Client: The target is Cas5, a bacterial CRISPR-associated protein, and the binder is a nanobody.

Target sequence: MKLLVFDLKAELGHFRRPDTTGTHATYPFITRTVLQGLIASILGLDRLTGENWAGVGLLHPVQTSAQEMSMLGKGWLGEAASTFNRPTSIELVVRPGYRVYYTGDHLEKLYDMLRKGQSHYHTYMGSAYCLTFPRFVHYLEAEELNPEPGNELKCKTVIPSHAIENLIPTDGSQYGRVGGMHYEYLGNRRFRGTVNIIYETSGKPIVFEAKGSSLQQKPFRFCSIDEQEVVCLW

Starting nanobody: QVQLQESGGGLVQAGGSLRLSCAGSGRTDILDNRAWFRQAPGKEREFVSSINLDSGSAVYRDSVKGRFTIARDNAANAVYLQMNSLKPEDTAVYYCAALDLDIMQWYWGQGTQVTVSS

The two are predicted to dock like this:
């Protein structure tokens, strides 16, 4: 299959977690639905629909910081501080950096726009005060894998937890989990499905035994991009 | 809360065998995997083996493949590590660990000493 590879970097990101009171918490990295919205903005679409598969590699260690909203307008919000009524604590991802692996509908148009450094709308690391400028990296042919039981994979992307049969912890690695991430945006503030994601907090590859090929459903795909490392699309 | 209790450690001569046991108690229904780690003196704790409690599929550190076998007994809420052809470099404290992958939470036992004399 063809994979389009591009990088997203910014000074700040905010991937708002639902169900937070008093503090606007963030997911530790770009979510599936935020990434879909970013791709739609590049393409000039209201919503990315149809077939889309993406993997996310972490280019930088996950770091977060809490900031009060009343001070944000002076340094990086672009709005005057007098527009805020009350201080609100907002959790931010500091220096987010992601390598995105994409395949699906609109692939050739997205490739053409990214290669030319073009975007129909501004693109953000979640919130509008978190500008990013997508950078084309590569457009390549990748082999889709169908792992057999007992096969170990070394994956450079984050991974849905249900794709893991056995996690194989490696020296110096610290693992995190994102739970209940919305899977699909249906429009009109509606969502369908959730996914739990495992990540390594510094962006190191994850070593694991994948679920066997005897499973009938494939909510995830593995692709080889070099001899020893893979990416997980979901 | 999850509690893990190792047993079966001891002193053995090189080439010998030991069988470690890990009994679980408490809320073990939330665990996806059971694993063995080991820590030799002056070294960091290292992964040895893991077994998926639902499927029974197992993985092993390369240095123990073919010598160690992990097995489960879900009715007894226990996991075992059969260690054959033991070498002096297998000398370590062996820890049972359990993983709740849904929250990425590890639970640890207190460890059992394995000493392999040359």
């Amino acid at each position: 299959m063809k994979l389009l590879v591009f990088d997203l970097k910014a000074e700040l990101g905010h991937f708002r977690r639902p169900d937070t009171t008093g503090t606007h918490a963030t997911y530790p990295f770009i979510t599936r639905t935020v990434l879909q919205g970013l791709i739609a903005s590049i393409l000039g679409l209201d919503r990315l629909t149809g077939e889309n598969w993406a993997g996310v590699g972490l280019l930088h260690p996950v770091q977060t910081s809490a900031q009060e909203m009343s001070m944000l307008g002076k340094g990086w919000l672009g709005e005057a501080a007098s527009t805020f009524n009350r201080p609100t604590s907002i959790e931010l991802v500091v220096r987010p950096g992601y390598r995105v692996y994409y395949t699906g509908d609109h692939l050739e148009k997205l490739y053409d726009m990214l290669r030319k450094g073009q975007s129909h709308y501004h693109t953000y690391m979640g919130s509008a005060y978190c500008l990013t400028f997508p950078r084309f990296v590569h457009y390549l042919e990748a082999e889709e894998l169908n792992p057999e039981p007992g096969n170990e994979l070394k994956c450079k992307t984050v991974i849905p937890s249900h794709a893991i049969e056995n996690l194989i912890p490696t020296d110096g690695s610290q693992y995190g989990r994102v739970g209940g991430m919305h899977y699909e945006y249906l429009g009109n503030r509606r969502f369908r499905g959730t996914v739990n994601i495992i990540y390594e907090t510094s962006g190191k590859p994850i070593v694991f035994e994948a679920k066997g090929s005897s499973l009938q459903q494939k909510p995830f795909r593995f692709c080889s991009i070099d001899e020893q490392e893979v990416v997980c699309l979901w | 809360q999850v509690q893990l209790q190792e047993s079966g450690g001891g002193l053995v001569q090189a080439g010998g065998s030991l069988r470690l046991s890990c009994a679980g108690s408490g809320r073990t229904d939330i665990l996806d995997n059971r694993a063995w780690f080991r820590q030799a003196p002056g070294k960091e704790r290292e992964f040895v083996s893991s077994i998926n409690l639902d499927s029974g599929s197992a993985v092993y550190r390369d240095s123990v493949k073919g010598r160690f076998t992990i097995a489960r007994d879900n009715a007894a809420n226990a996991v075992y590590l059969q260690m054959n052809s033991l070498k002096p470099e297998d000398t370590a404290v062996y820890y049972c660990a359990a993983l709740d992958l849904d929250i990425m939470q590890w639970y640890w036992g207190q460890g059992t000493q394995v000493t392999v004399s040359s």

Where does the nanobody sit?

Consultant: Mostly on the target's strands, along I164 to P169 and beside Y175, R177 and I198. All structures and binding changes here come from computer predictions, not measurements. Numbering is sequential along each chain, without an antibody scheme, and every residue I mention above 118 is the target's.

The binder's N33 in CDR1 and several CDR2 residues hydrogen-bond to target E165 and N166. CDR3 covers L167 and I198, while framework residues F37 and F47 rest against P169.

Client: Each design builds on the best so far, the parent sequence. What do the replacements S57Y and M104S do?

Consultant: They are predicted to be very harmful. In the parent, S57 hydrogen-bonds to target E209 and, through backbone, N166, while M104 lies against L167, Y175 and I198. The variant has no reliable pose. Tyrosine may crowd the first site and serine may leave the second uncovered, but their effects cannot be separated.

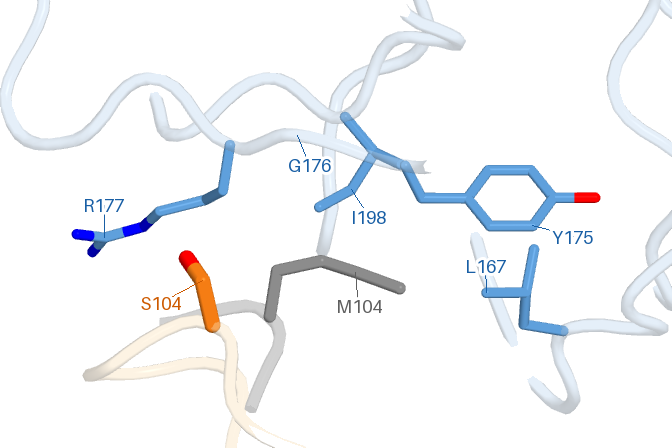
M104S laid onto the parent's pose, with the old side chain gray, the new one orange and target residues, including L167, Y175 and I198, blue. Here and below, any dashes link polar atoms that lie close in one sampled model; the text counts only contacts that most of the models share.

Client: What about N33Y with W106I?

Consultant: This design is expected to be a weaker binder. N33's hydrogen bonds to target N166 and the E165 backbone give way to tyrosine packing against N166 and L167. W106 covered P169, whereas isoleucine only grazes S173. The binder shifts and gains salt bridges to R177 and D171, which apparently do not repay the losses, including hydrogen bonds from S50 and S57.

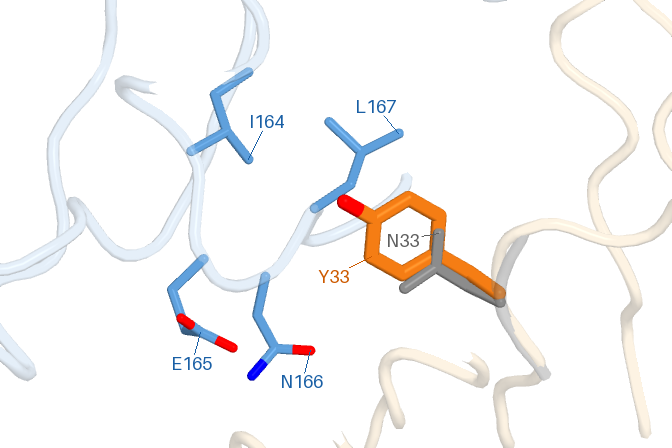
N33Y near target E165, N166 and L167, with the parent laid onto the new pose.

Client: And I51L with S57L?

Consultant: A large predicted loss. I51 only brushes target N166, but S57 has a hydroxyl for bonding to E209, which leucine lacks. The new binder cannot be placed with confidence. Both designs with a bulky residue at 57 fare badly, suggesting a need for something small and polar, though neither changes it alone.

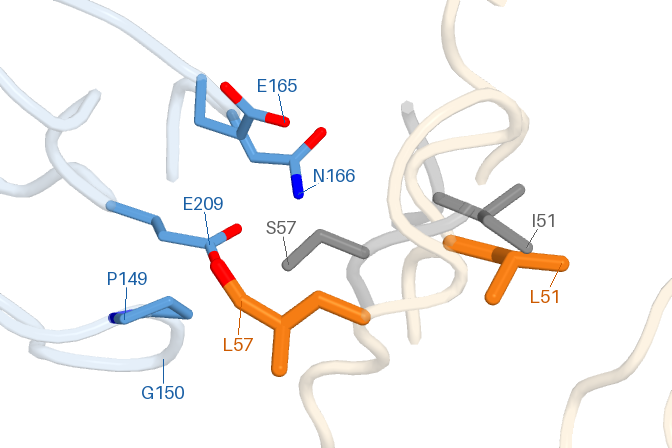
S57L and I51L beside target E165, N166 and E209.

Client: How do S50T and S55R fare?

Consultant: They are predicted to be strongly deleterious. Threonine touches target N166 without making S50's hydrogen bond. Arginine trades S55's hydrogen bond to E165 for a salt bridge and reaches L215, but it also approaches the positive K211. That repulsion, the missing bond and lost packing by binder S57, V59 and L101 may outweigh the salt bridge.

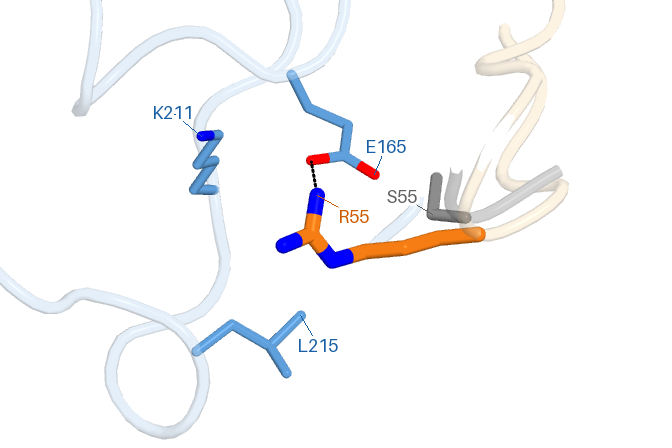
S55R with target E165, K211 and L215.

Client: What happens with L99F and D102L in CDR3?

Consultant: The result is expected to be a much weaker binder. Phenylalanine meets target L167 just as leucine did, while position 102 loses its backbone hydrogen bond to R177. Binder L101 also leaves I164, and M104 leaves L167, so the loop may be seated less well.

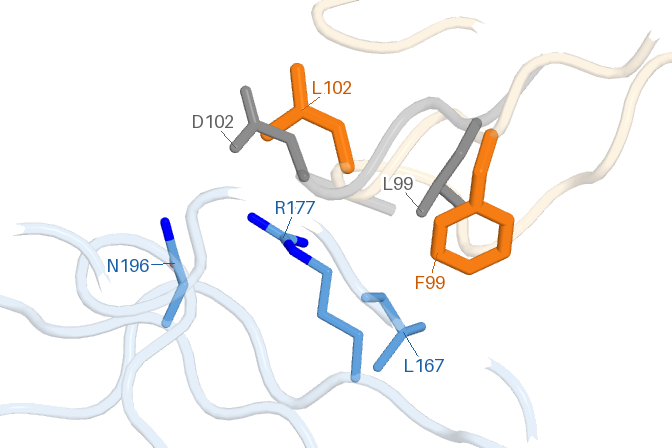
D102L and L99F near target L167, R177 and N196.

Client: What about R34M with M104L?

Consultant: This pair is predicted to be beneficial, and both replacements enter the parent sequence. Position 34 has no persistent target contact before or after. At 104, methionine lay against L167, Y175 and I198, and leucine lies against Y175, G176 and R177. Its branched, less flexible side chain may fit that strand better, although R34M could contribute indirectly.

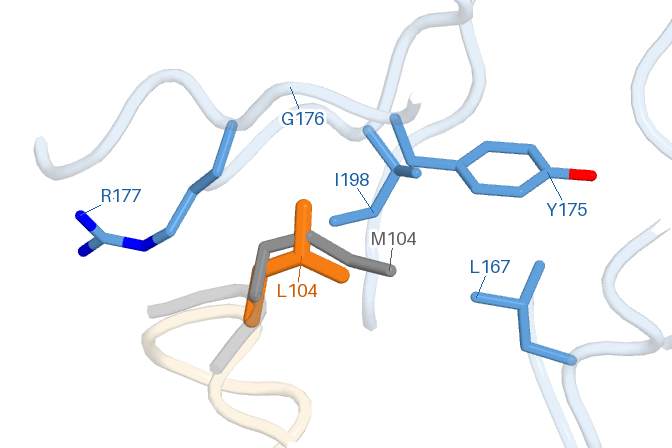
M104L among target L167, Y175, G176, R177 and I198.

Client: And S55G with I103T?

Consultant: They are predicted to be very harmful. S55 hydrogen-bonds to target E165, while I103 only skims R177. No dependable pose emerges for the variant. Glycine removes the hydroxyl and may loosen CDR2, but I103T could share the blame.

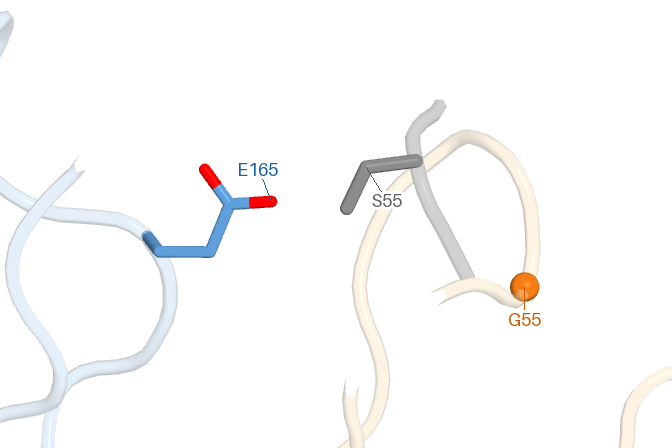
S55G near target E165, laid onto the parent's pose.

Client: What do S50L and D102N do?

Consultant: They bring a large predicted loss. N102 keeps the backbone bond to target R177. Leucine at 50 still touches N166 but cannot replace serine's hydrogen bond, and binder N33 and N52 lose bonds to E165 and N166 respectively. The extra bulk probably disturbs this polar network, despite a new salt bridge from binder R61 to D171.

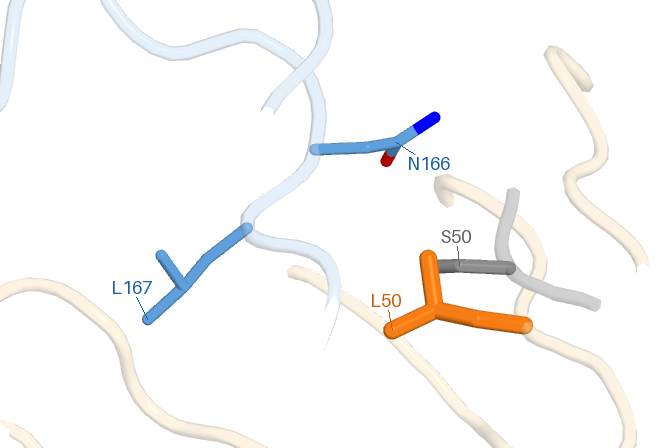
S50L beside target N166 and L167.

Client: How about N52R with V59L?

Consultant: This design is expected to be a far weaker binder. N52 makes hydrogen bonds involving backbone with target E165 and N166, and V59 nestles against N166, I168 and E209. Both replacements are larger and may not fit, though the variant's placement is too uncertain to show new contacts.

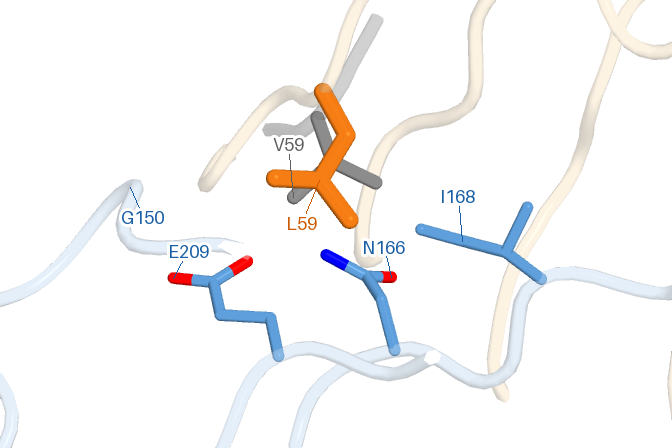
V59L with target N166, I168 and E209.

Client: What happens with D100N and I103L?

Consultant: They are predicted to be helpful, and both join the parent sequence. Position 100 has no lasting target contact in either form, and 103 still only grazes R177. Nearby, binder D102 gains a hydrogen bond to S161, and L104 takes over from L101 against I198. CDR3 may settle differently, but the replaced residues' own contacts do not explain the gain.

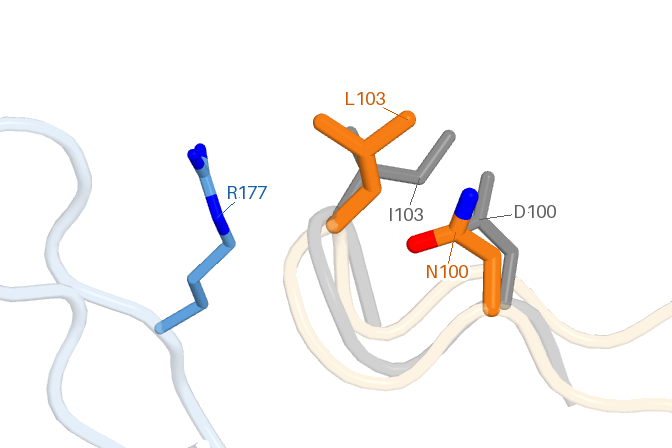
I103L and D100N with target R177.

Client: And A58S with L104I?

Consultant: A predicted loss. Position 58 stays in marginal contact with target G150, N166 and E209. Isoleucine at 104 keeps Y175, R177 and I198 but loses G176. Although binder N33 gains contacts, L101 and D102 let go of S161, F47 leaves P169, and E44 nears the similarly charged D171. Branching closer to the backbone may suit 104 less well, but A58S could also matter.

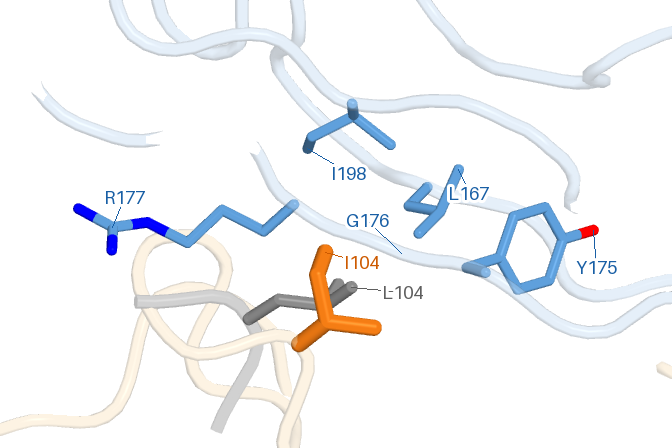
L104I among target Y175, G176, R177 and I198.

Client: What about N33D with N52F?

Consultant: They are predicted to be strongly deleterious. Both asparagines hydrogen-bond to the backbone of target E165 and to N166, and without them the binder finds no convincing pose. An asparagine side chain can donate a hydrogen bond, which neither replacement can, and aspartate may also be repelled by E165.

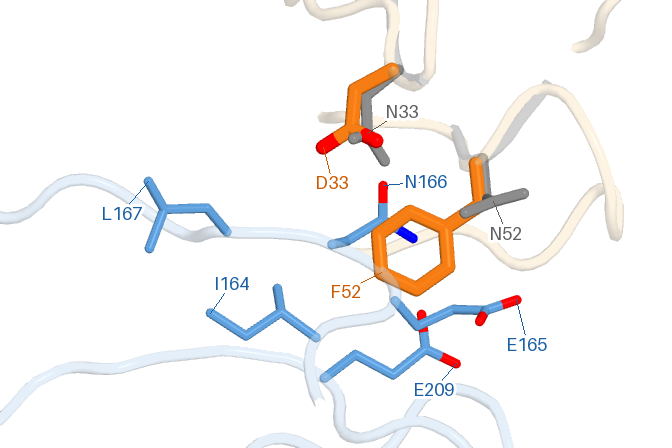
N52F and N33D near target E165 and N166, laid onto the parent's pose.

Client: How do D54E and L103I fare?

Consultant: They are predicted to be neutral, so the parent sequence stays. Neither acid at 54 holds a target contact, and 103 remains at the fringe of R177. Binder L101 regains I198 while D102 loses its bond to S161. Restoring isoleucine at no evident cost hints that D100N mattered more earlier, although D54E clouds the comparison.

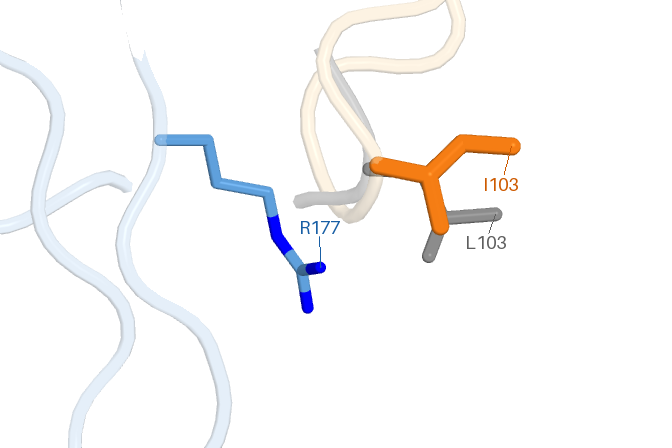
L103I beside target R177.

Client: What do S50D and S55V do?

Consultant: They give a large predicted loss. The serines hydrogen-bond to target N166 and E165 respectively, and the variant has no trustworthy pose. Valine has no hydroxyl, and aspartate brings a charge into what seems a tight space. Every design that alters either serine fares much worse, though always alongside another replacement.

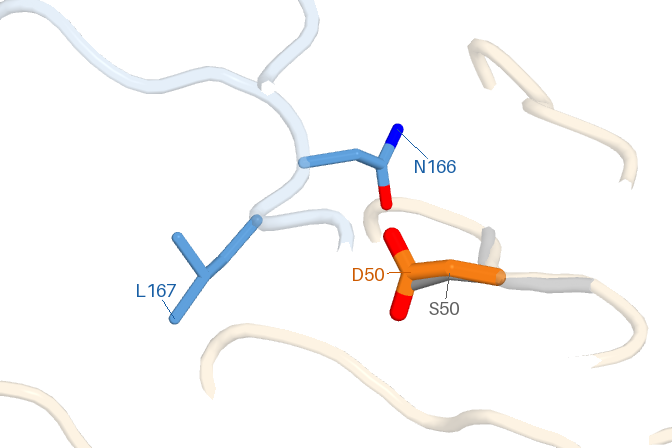
S50D near target N166 and L167, laid onto the parent's pose.

Client: And N33G with D102Q?

Consultant: This pair is predicted to be harmful. Glutamine keeps D102's bonds to target S161 and R177 and adds one to N196, while binder L101 regains I198. Glycine, however, gives up N33's bonds to E165 and N166. That is the likelier cause, consistent with the other designs that replace N33.

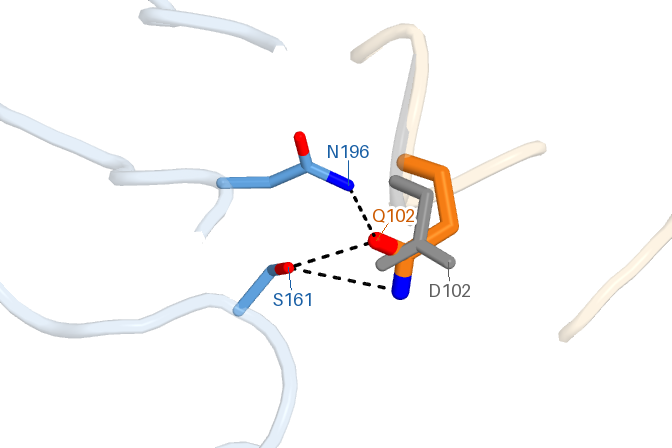
D102Q with target S161 and N196.

Client: Which design is best overall?

Consultant: The one carrying R34M, D100N, I103L and M104L. It is expected to be a much stronger binder than the starting nanobody, and its interface is modelled with confidence.

Final sequence: QVQLQESGGGLVQAGGSLRLSCAGSGRTDILDNMAWFRQAPGKEREFVSSINLDSGSAVYRDSVKGRFTIARDNAANAVYLQMNSLKPEDTAVYYCAALNLDLLQWYWGQGTQVTVSS

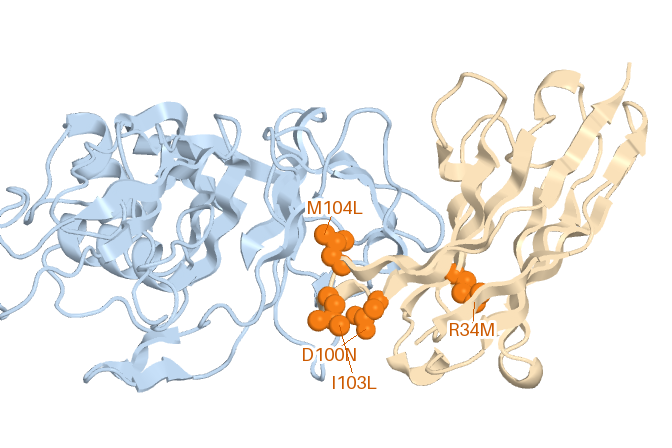
The whole final complex, with the target pale blue, the binder pale orange and side chains that differ from the start as orange spheres.

Client: So what does this target want from a binder?

Consultant: The predictions favor compact, uncharged polar side chains around target E165 and N166: asparagine at binder positions 33 and 52, and serine at 50, 55 and 57. Hydrophobic residues flank that network, with F37, F47, V59 and W106 over target I168 and P169, L99 on L167, and L101 on I164. The favored CDR3 also has leucine at 104 against Y175 to R177, and a polar residue at 102 that preserves the backbone bond to R177.

Because replacements come in pairs, these individual preferences are inferences. Still, the predictions argue against adding bulk or charge to the polar network, or removing its hydrogen-bonding groups, even when a salt bridge appears in return. They favor keeping that network intact and making conservative changes in CDR3.